The target is annotated as a proteinase inhibitor I25 cystatin from Nocardioides, and the chain used here may be one domain of it. The binder is a minibinder of 70 residues, built from three helices joined by short loops.

Target sequence: MRFRRELSYEAAPADVFAMLADPAFREKVAAAQDVVSVDVTITPQGEGFTMVSDQVQRTAGLPAIAKKIAGDTTQAIIREEWSDATAGTIEITAPGKPTKMVGTIRLSAAGAGTSYVQELEVGVKVPLIAGKLEKIMADNIDEGLSVEHTTGIAWLRGER

Starting design of the binder: SSEEEEEMSDEEILRKAKEAIRYIYNMFGDNLTEEEKKEIEEEILEIAEEYGASEKIKEEIKKFWNEVFQ

Co-folded model of the target and the binder:
């Protein structure tokens, strides 16, 4: 299943990139998303960075099949690899679960501000029910990005 | 895209439903409550119907479920 979300920031692309490369921002987003726990590692690499967010997330409101597969909580590992300040790859996995999400993040100038675009291929390896589960996962990503957006607006205004 | 699901035949739906039933049994067989079994079977039938399964195919899915989880 394909997923696409655009977020708009009033700050310049360099300021948005610096925010995304700051482990304090990533931790603030995870807290605002109400994750159970998070461990963020950011490693500078050339003009970019690698980010790994190892999270324990709550599971709720899932269909019976998904609830049984996921349990009450699930581990999610988010990996972003930014080659430079304009683009990165993203991979989201849940160890031991039949799910994978892979895609891109792009930053571009939009007037004086920034367009942030995330695109994902959402995959579930469960026969027949994959489409329903992929939709639920995409909806959860969309909500998480809305929370990230609100957190990012506050961060860029100085709320640290 | 929105049109990729419209080509699934009854025979493909049945094959995928059987795969799903076997997958669930292999993962959870003895660790499902009767309530969980009922809810999961109902979800499989609902998803099959969303793909356009006929009543005949839904009855074949129920039959296979009972053969696996009896």
């Amino acid at each position: 299943m394909r997923f696409r979300r655009e977020l708009s920031y009033e700050a310049a692309p360099a300021d948005v990139f610096a925010m995304l490369a700051d482990p304090a921002f990533r931790e603030k987003v995870a807290a605002a998303q109400d994750v159970v726990s998070v461990d963020v590692t950011i490693t500078p690499q050339g003009e970019g960075f690698t980010m790994v967010s190892d999270q324990v997330q709550r599971t709720a409101g899932l269909p019976a099949i998904a609830k049984k597969i996921a349990g009450d909580t699930t581990q999610a590992i988010i990996r972003e690899e930014w080659s430079d300040a304009t683009a990165g790859t993203i991979e989201i996995t849940a160890p031991g679960k039949p799910t994978k999400m892979v895609g891109t993040i792009r930053l571009s100038a939009a007037g004086a501000g920034t367009s942030y675009v995330q695109e994902l291929e959402v995959g579930v390896k469960v026969p027949l029910i994959a489409g329903k589960l992929e939709k639920i996962m995409a909806d959860n990503i969309d909500e998480g990005l809305s929370v990230e957006h609100t957190t990012g607006i506050a961060w860029l205004r100085g709320e640290r | 895209s929105s049109e990729e699901e419209e080509e699934m035949s009854d025979e493909e739906i049945l094959r995928k439903a059987k795969e799903a039933i076997r997958y669930i049994y292999n993962m959870f067989g003895d660790n499902l409550t009767e309530e969980e079994k009922k809810e999961i079977e109902e979800e499989i039938l609902e998803i099959a119907e969303e793909y356009g399964a006929s009543e005949k195919i839904k009855e074949e899915i129920k039959k296979f479920w009972n053969e696996v989880f009896q």

The structures and the changes in binding described here all come from computation; none has been confirmed by measurement.

The starting design lays its first two helices against a mostly greasy surface of the target. That surface combines helical residues (A64, I65, A66, K68, I69, I129, K132 and K135) with loop residues (P63, P98, V126, P127 and L128). From the binder's helix 1, E19 and A20 rest on P127 of the target, A20 also reaches L128, Y23 covers V126 and P127, I24 sits on I65, and F28 lies over K68 and I69. In the loop that follows, the backbone of N31 hydrogen-bonds to the target's K68, and L32 packs against the same lysine. On helix 2, E36 forms a salt bridge with K68, I40 covers A64 and I65, I44 meets L128, and I47 nestles among L128, I129 and K132. Two side chains there also hydrogen-bond to the target's backbone: E43 at A64 and I65, and Y51 at L128. The surface thus asks for two things at once, hydrophobic cover and a suitable answer to its lysines.

The first design carries the mutation K56E. K56 is on helix 3 of the binder and has no lasting contact with the target. For the K56E variant, the predicted binding affinity holds steady, and the mutation is not carried forward. E56 makes no steady contact either, so even a reversal of charge probably happens too far from the interface to matter.

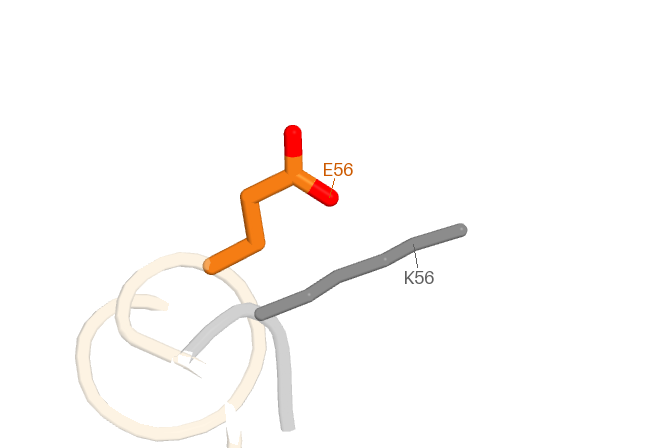
Close-up of K56E in the binder, with the old side chain in gray and the new one in orange; no target residue is close enough to be drawn. The close-ups each come from a single predicted structure, whose polar contacts are dashed; the description keeps to bonds found in a majority of the models.

The next design combines I13V and Y25K on helix 1 with K38R on helix 2. None of the three original residues holds a steady contact with the target. The complex formed by the target and the binder bearing I13V, Y25K and K38R is predicted to be no different in strength from the best design so far, which stays as it was. The new residues make no steady contacts. Elsewhere, I24 loses its packing on the target's I65 and I44 its packing on L128, shifts that the mutations do not explain and that carry no visible predicted cost.

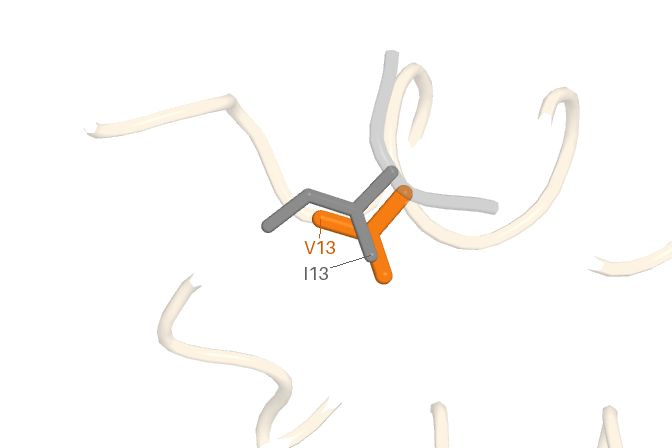
Close-up of I13V in the binder; no target residue is close enough to be drawn.

K16R follows, on helix 1. K16 makes only marginal contact with P127 and L128 of the target. The K16R substitution is predicted to be neutral with respect to affinity, and K16 is kept. R16 does pack on L128, but both side chains are long and positively charged, so the exchange probably changes little in kind.

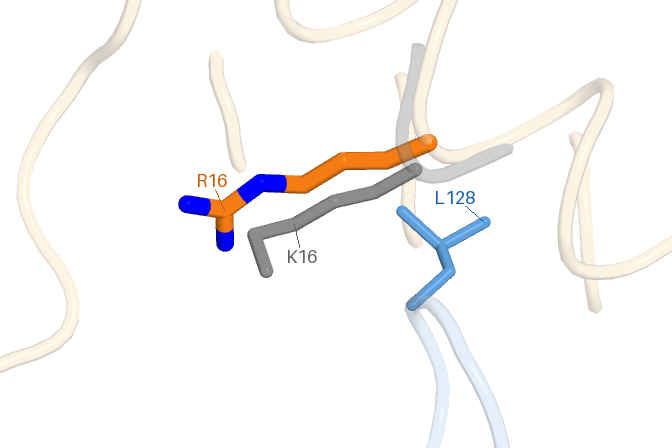
Close-up of K16R in the binder, with L128 of the target.

F28Y changes an aromatic residue at the heart of the helix 1 contact, where F28 lies on K68 and I69 of the target. The modelled effect of F28Y is neutral for binding, and the best design so far keeps F28. Y28 covers the same two residues, as might be expected when the ring is retained and only a hydroxyl is added. Three other contacts fade in the model: I24 with I65, E36 with K68, and I44 with L128.

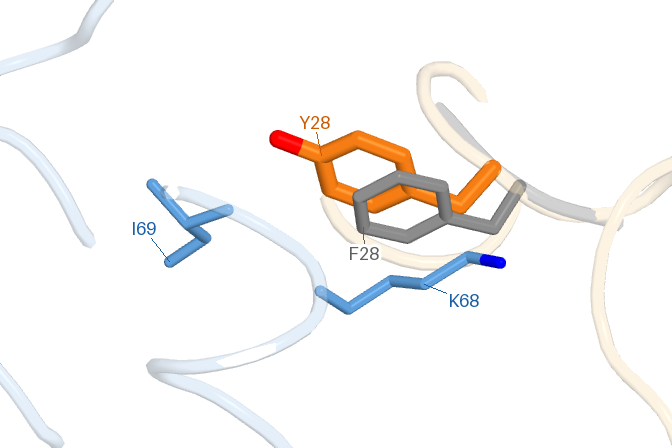
Close-up of F28Y in the binder, with K68 and I69 of the target.

N26D places a negative charge on helix 1, at a position where N26 has no steady contact with the target. With N26D, predicted binding stays put, and the mutation is not adopted. D26 also lacks a steady contact, which is probably why the new charge goes unnoticed.

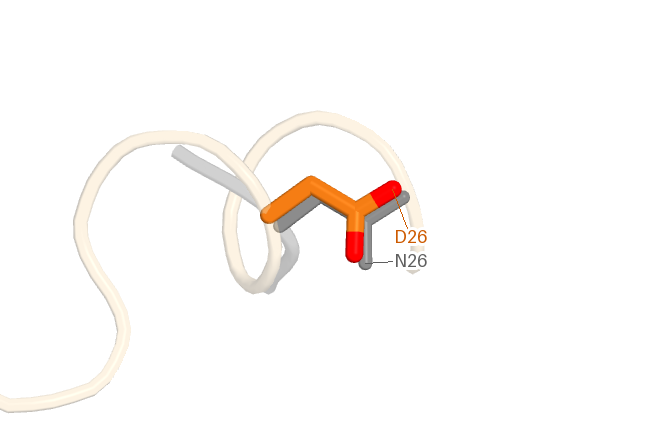
Close-up of N26D in the binder; no target residue is close enough to be drawn.

I24T trims a hydrophobic residue that packs on I65 of the target. For the I24T variant, the predicted affinity holds steady, and I24 remains. The smaller, more polar T24 only grazes I65. The contact made by I24 therefore seems to contribute little in this design, in keeping with earlier variants that lost it without a predicted penalty.

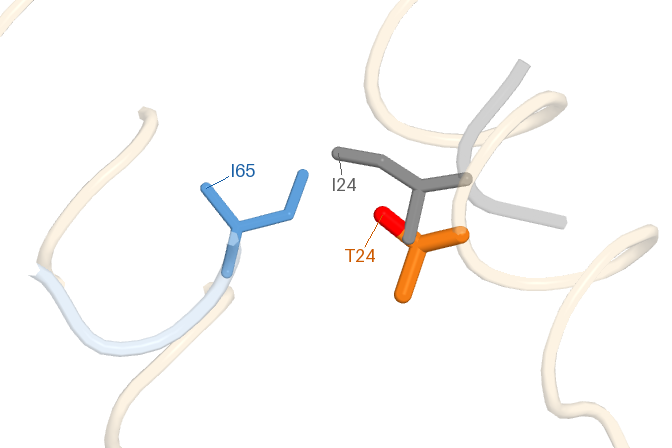
Close-up of I24T in the binder, with I65 of the target.

K16L returns to the position on helix 1 where K16 lightly touches P127 and L128 of the target, this time removing the charge. The complex formed by the target and the binder bearing K16L is likely no different in strength from the best design so far, according to the model, and K16 stays. L16 packs on L128, a sensible pairing of two greasy side chains, yet the added contact brings no predicted gain. The charge at this position appears dispensable.

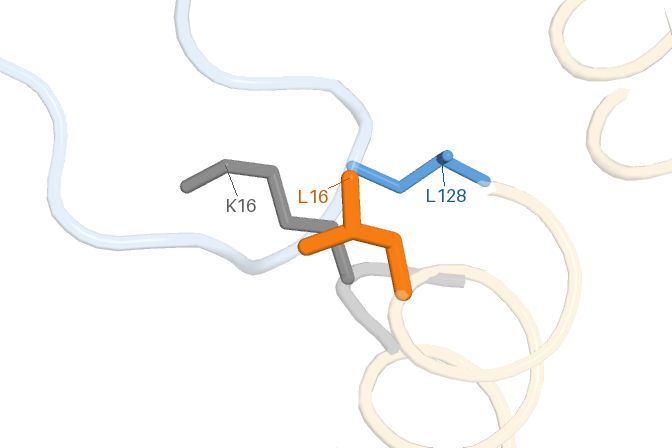
Close-up of K16L in the binder, with L128 of the target.

Now three mutations on helix 2 arrive together: E36R, E43D and I44L. E36 packs on the target's K68 and forms a salt bridge with it; E43 packs on P63, A64 and I65 and hydrogen-bonds through its side chain to the backbone of A64 and I65; I44 packs on L128. The combined substitution is predicted to reduce affinity for the target greatly, and all three mutations are dropped. The model gives no reliable placement of this binder, so the new contacts cannot be read. E36R would set a positive charge against the positive K68, a plausible source of trouble, but the trio does not show which mutation is responsible.

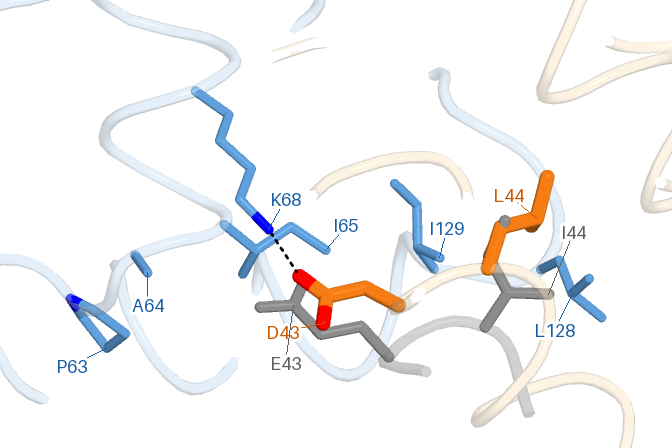
Close-up of E43D and I44L in the binder, with P63, A64, I65, K68, L128 and I129 of the target.

Another triple joins A20Y on helix 1, L32I in the loop and E43R on helix 2. A20 packs on P127 and L128 of the target, L32 on K68, and E43 on P63, A64 and I65, with side-chain hydrogen bonds to the backbone of the last two. The modelled effect of A20Y, L32I and E43R together is strongly unfavorable for binding, and none is kept. Again the predicted pose is too uncertain to yield contacts. E43R replaces an acid with a larger, oppositely charged side chain, which may disrupt the original hydrogen bonds, though A20Y and L32I could equally share the blame.

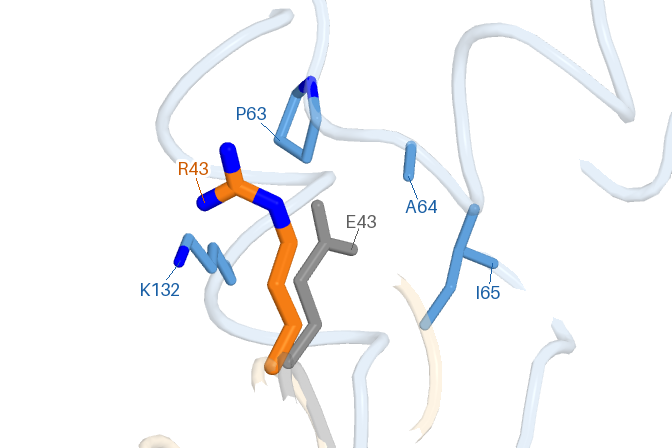
Close-up of E43R laid onto the earlier design's pose, with P63, A64, I65 and K132 of the target.

E43D tests the milder change at this position alone. E43 has the contacts just described: packing on P63, A64 and I65, plus hydrogen bonds to the backbone of A64 and I65. With E43D, predicted binding stays put, and E43 is retained. D43 keeps both hydrogen bonds and its packing on P63 and A64, but loses the packing on I65, as a shorter side chain might. Nearby, I40 gains contact with K68 while I44 loses L128. The preserved acid probably matters more than its length. The result also makes E43D an unlikely sole cause of the failure it shared with E36R and I44L.

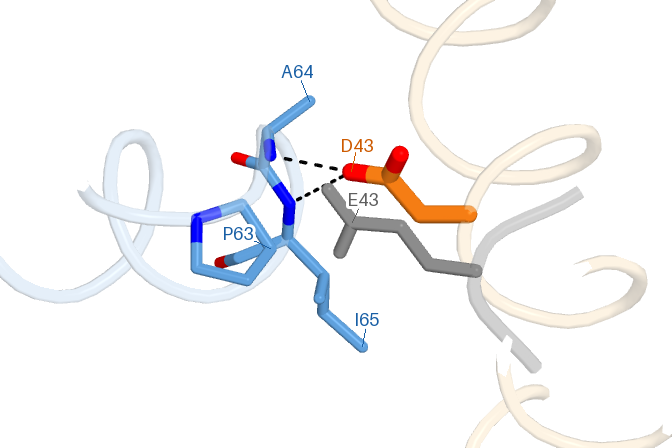
Close-up of E43D in the binder, with P63, A64 and I65 of the target.

The next design joins F28Y, at the end of helix 1, to N31S and L32M in the loop. F28 packs on K68 and I69 of the target, the backbone of N31 hydrogen-bonds to K68, and L32 packs on K68. For the variant with all three mutations, the predicted affinity improves by a large margin. It becomes the best design so far, so Y28, S31 and M32 are carried forward. Each new residue repeats its predecessor's listed contacts. E39 now packs on A64 and I40 on K68, while A20 and Y23 lose P127 and E36 loses its packing on K68. These contacts do not explain so large a gain. Because F28Y alone was neutral, the benefit probably depends on N31S, L32M or the combination.

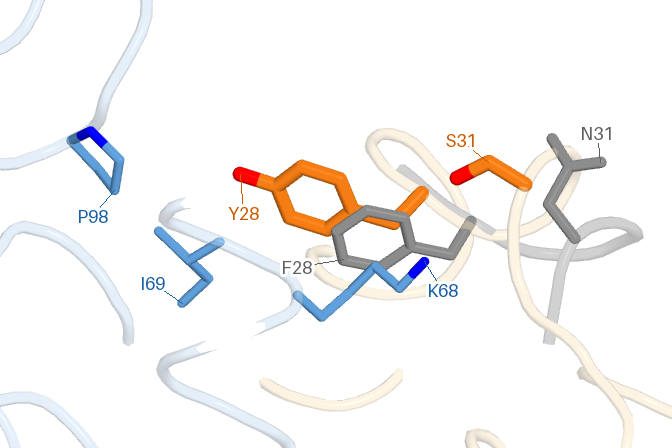
Close-up of F28Y and N31S in the binder, with K68, I69 and P98 of the target.

I24Y is made on this new background, in which I24 no longer has a steady contact with the target. The complex formed by the target and the binder bearing I24Y is likely tighter than with the best design so far, by the model's estimate. The improvement is plain, and Y24 is carried forward. Its side chain hydrogen-bonds to the backbone of I65 and packs on I65, K68, I69 and I129. A large aromatic residue with a polar group probably suits this site because it can cover the greasy surface and also form a hydrogen bond. Contacts also appear between K16 and P127, Y23 and I69, and E36 and K68.

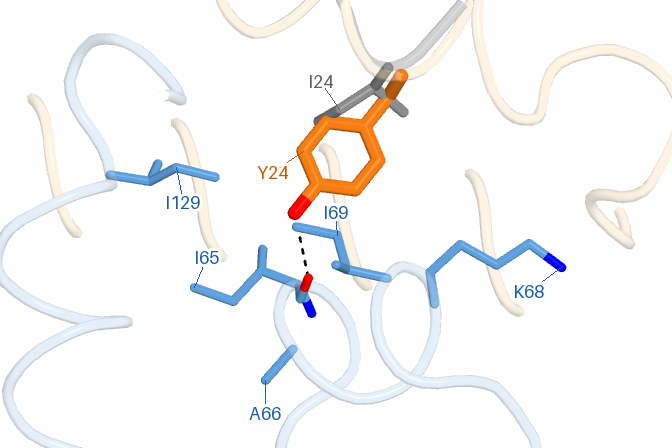
Close-up of I24Y in the binder, with I65, A66, K68, I69 and I129 of the target.

The following design carries M8L, K16R and Y25K. M8, in a loop, only brushes L128 of the target; K16 now packs on P127 and L128; Y25 has no steady contact. The combined substitution is predicted to be neutral with respect to affinity, and the best design so far is unchanged. L8 loses the faint touch, R16 keeps both of K16's contacts, and K25 remains without one. Y23 gains packing on P98. With the main contact of the three preserved, little change is unsurprising.

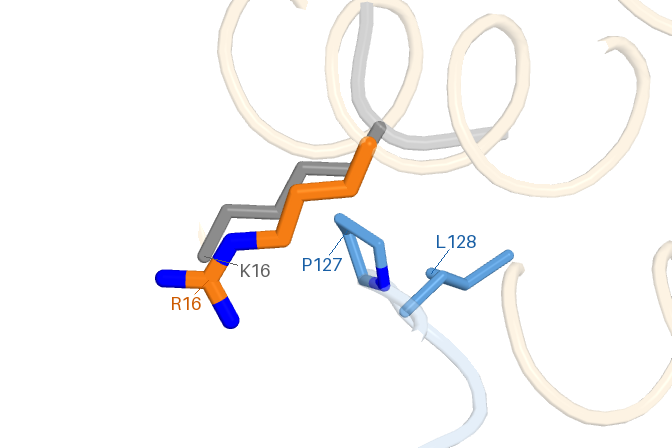
Close-up of K16R in the binder, with P127 and L128 of the target.

W65F swaps one aromatic residue for a smaller one on helix 3, where W65 has no steady contact with the target. The modelled effect of W65F is neutral for binding, and W65 stays. F65 makes no steady contact either, so its size probably has little direct bearing on the interface. Y23 gains packing on P98 here too, without a predicted benefit.

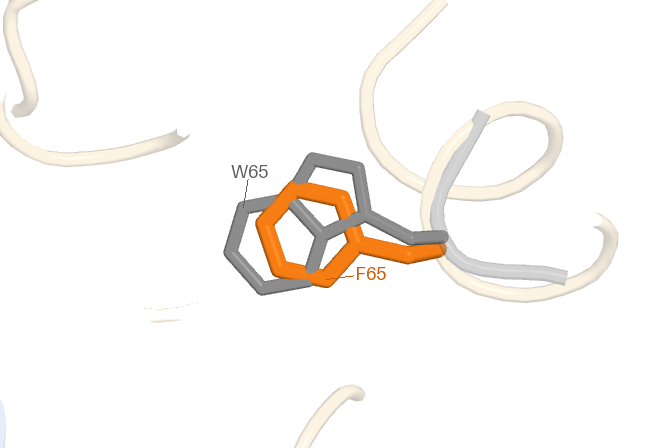
Close-up of W65F in the binder; no target residue is close enough to be drawn.

K16R is then tried by itself on the improved background, where K16 packs on P127 and L128 of the target. With K16R, predicted binding stays put, and K16 is kept. R16 packs on the same two residues, and Y23 again picks up P98. Lysine and arginine appear interchangeable here, presumably because both offer a long chain and a positive charge.

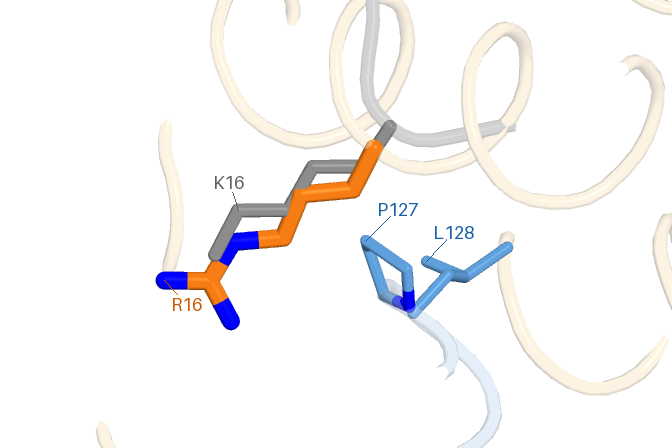
Close-up of K16R in the binder on the improved background, with P127 and L128 of the target.

Another triple brings Y28R on helix 1 together with A48E and Y51G on helix 2. Y28 packs on K68 and I69 of the target, A48 lightly touches L128, and Y51 packs on L128. For this variant, the predicted affinity declines sharply, and all three mutations are rejected. No dependable pose emerges, so the replacement contacts are unknown. Y28R puts a positive charge where an aromatic ring covered K68, and Y51G removes a side chain altogether; either could hurt, but the design does not separate them from each other or from A48E.

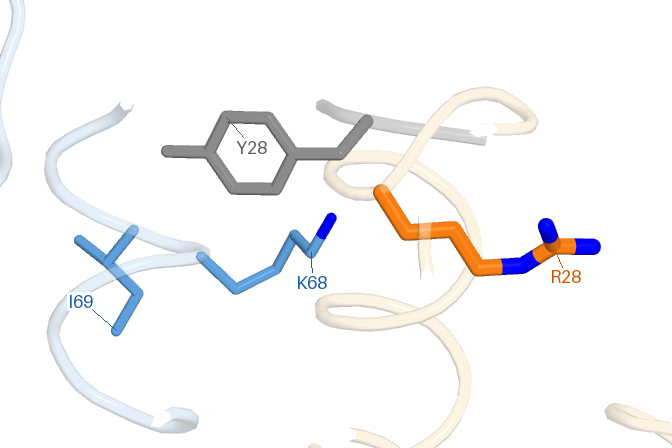
Close-up of Y28R in the binder, with K68 and I69 of the target.

E55P introduces a proline into helix 3 at a position where E55 has no steady contact with the target. The complex formed by the target and the binder bearing E55P is predicted to be no different in strength from the best design so far, and E55 is retained. P55 makes no steady contact, which fits a change remote from the interface.

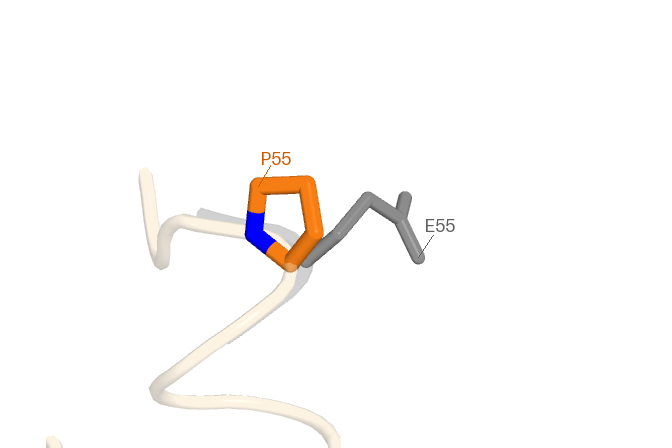
Close-up of E55P in the binder; no target residue is close enough to be drawn.

I13V, Y23F and E50L are combined next. I13 just touches L128 of the target, Y23 packs on I69 and V126, and E50 lightly meets K132. The combined substitution is predicted to reduce affinity for the target, a plain loss rather than a collapse, and the best design so far remains in place. V13 and F23 keep their predecessors' contacts, but L50 loses the touch on K132. Replacing an acid near a lysine with a neutral residue may contribute, as may the loss of Y23's hydroxyl; the contacts do not settle which.

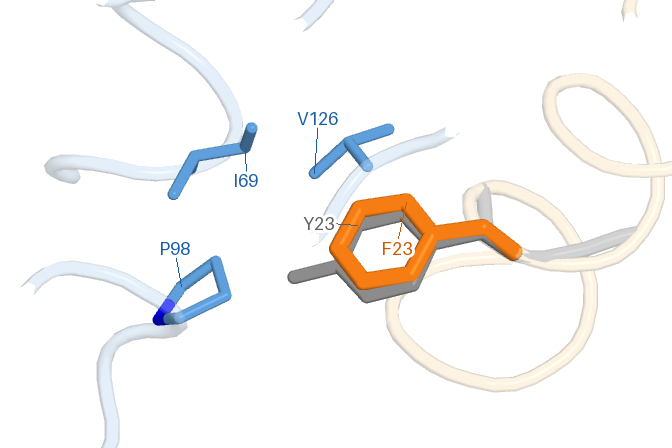
Close-up of Y23F in the binder, with I69, P98 and V126 of the target.

The overall best is therefore the design carrying F28Y, N31S, L32M and I24Y, predicted to bind far better than the starting design.

Final design of the binder: SSEEEEEMSDEEILRKAKEAIRYYYNMYGDSMTEEEKKEIEEEILEIAEEYGASEKIKEEIKKFWNEVFQ

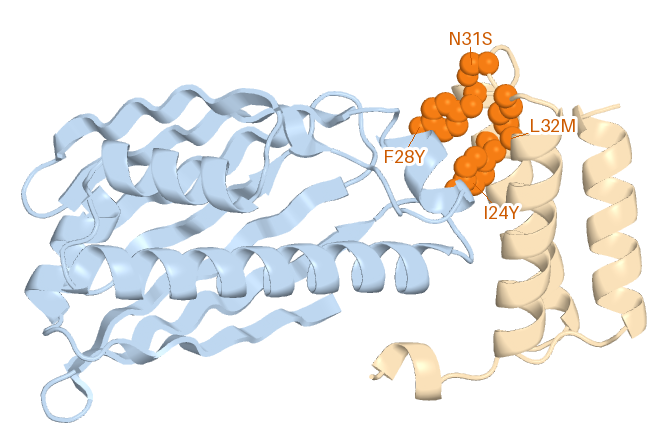
The whole final complex, with the target in pale blue, the binder in pale orange, and the side chains that differ from the start shown as orange spheres.

What this target wants, as far as the predictions go, is a binder that covers its greasy surface while respecting its lysines. The clearest single lesson is at binder position 24. Isoleucine and threonine are equivalent there in the starting design, whereas tyrosine is favored on the later background, where it spans I65, K68, I69 and I129 and hydrogen-bonds to the backbone of I65. Position 28 favors an aromatic residue over K68 and I69: phenylalanine and tyrosine perform alike when exchanged alone, while arginine appears only in a failed combination. Serine at 31 and methionine at 32 belong to the most successful combination, but their separate contributions remain unknown.

On helix 2, position 43 favors an acid that can hydrogen-bond to the backbone of A64 and I65, and either glutamate or aspartate serves. An acid at 36 suits K68. Arginine at either position occurs only in combinations predicted to fail badly, so it is best avoided, though its guilt is unproven. I40 and I47 supply hydrophobic cover in the final design, but neither was varied. Y23 and Y51 are sensible to keep, with the same caution, since their replacements were tested only in groups.

Position 16 is tolerant: lysine, arginine and leucine are equivalent in the starting design, and lysine and arginine remain so later. Positions 26, 55, 56 and 65 lie away from the steady contacts, and the single changes tried there leave predicted binding unchanged. The predictions favor spending effort on the face that meets A64 through I69 and V126 through K132, and being wary of added positive charge beside K68. They also warn against counting contacts alone, since several appear or vanish with no predicted change in affinity.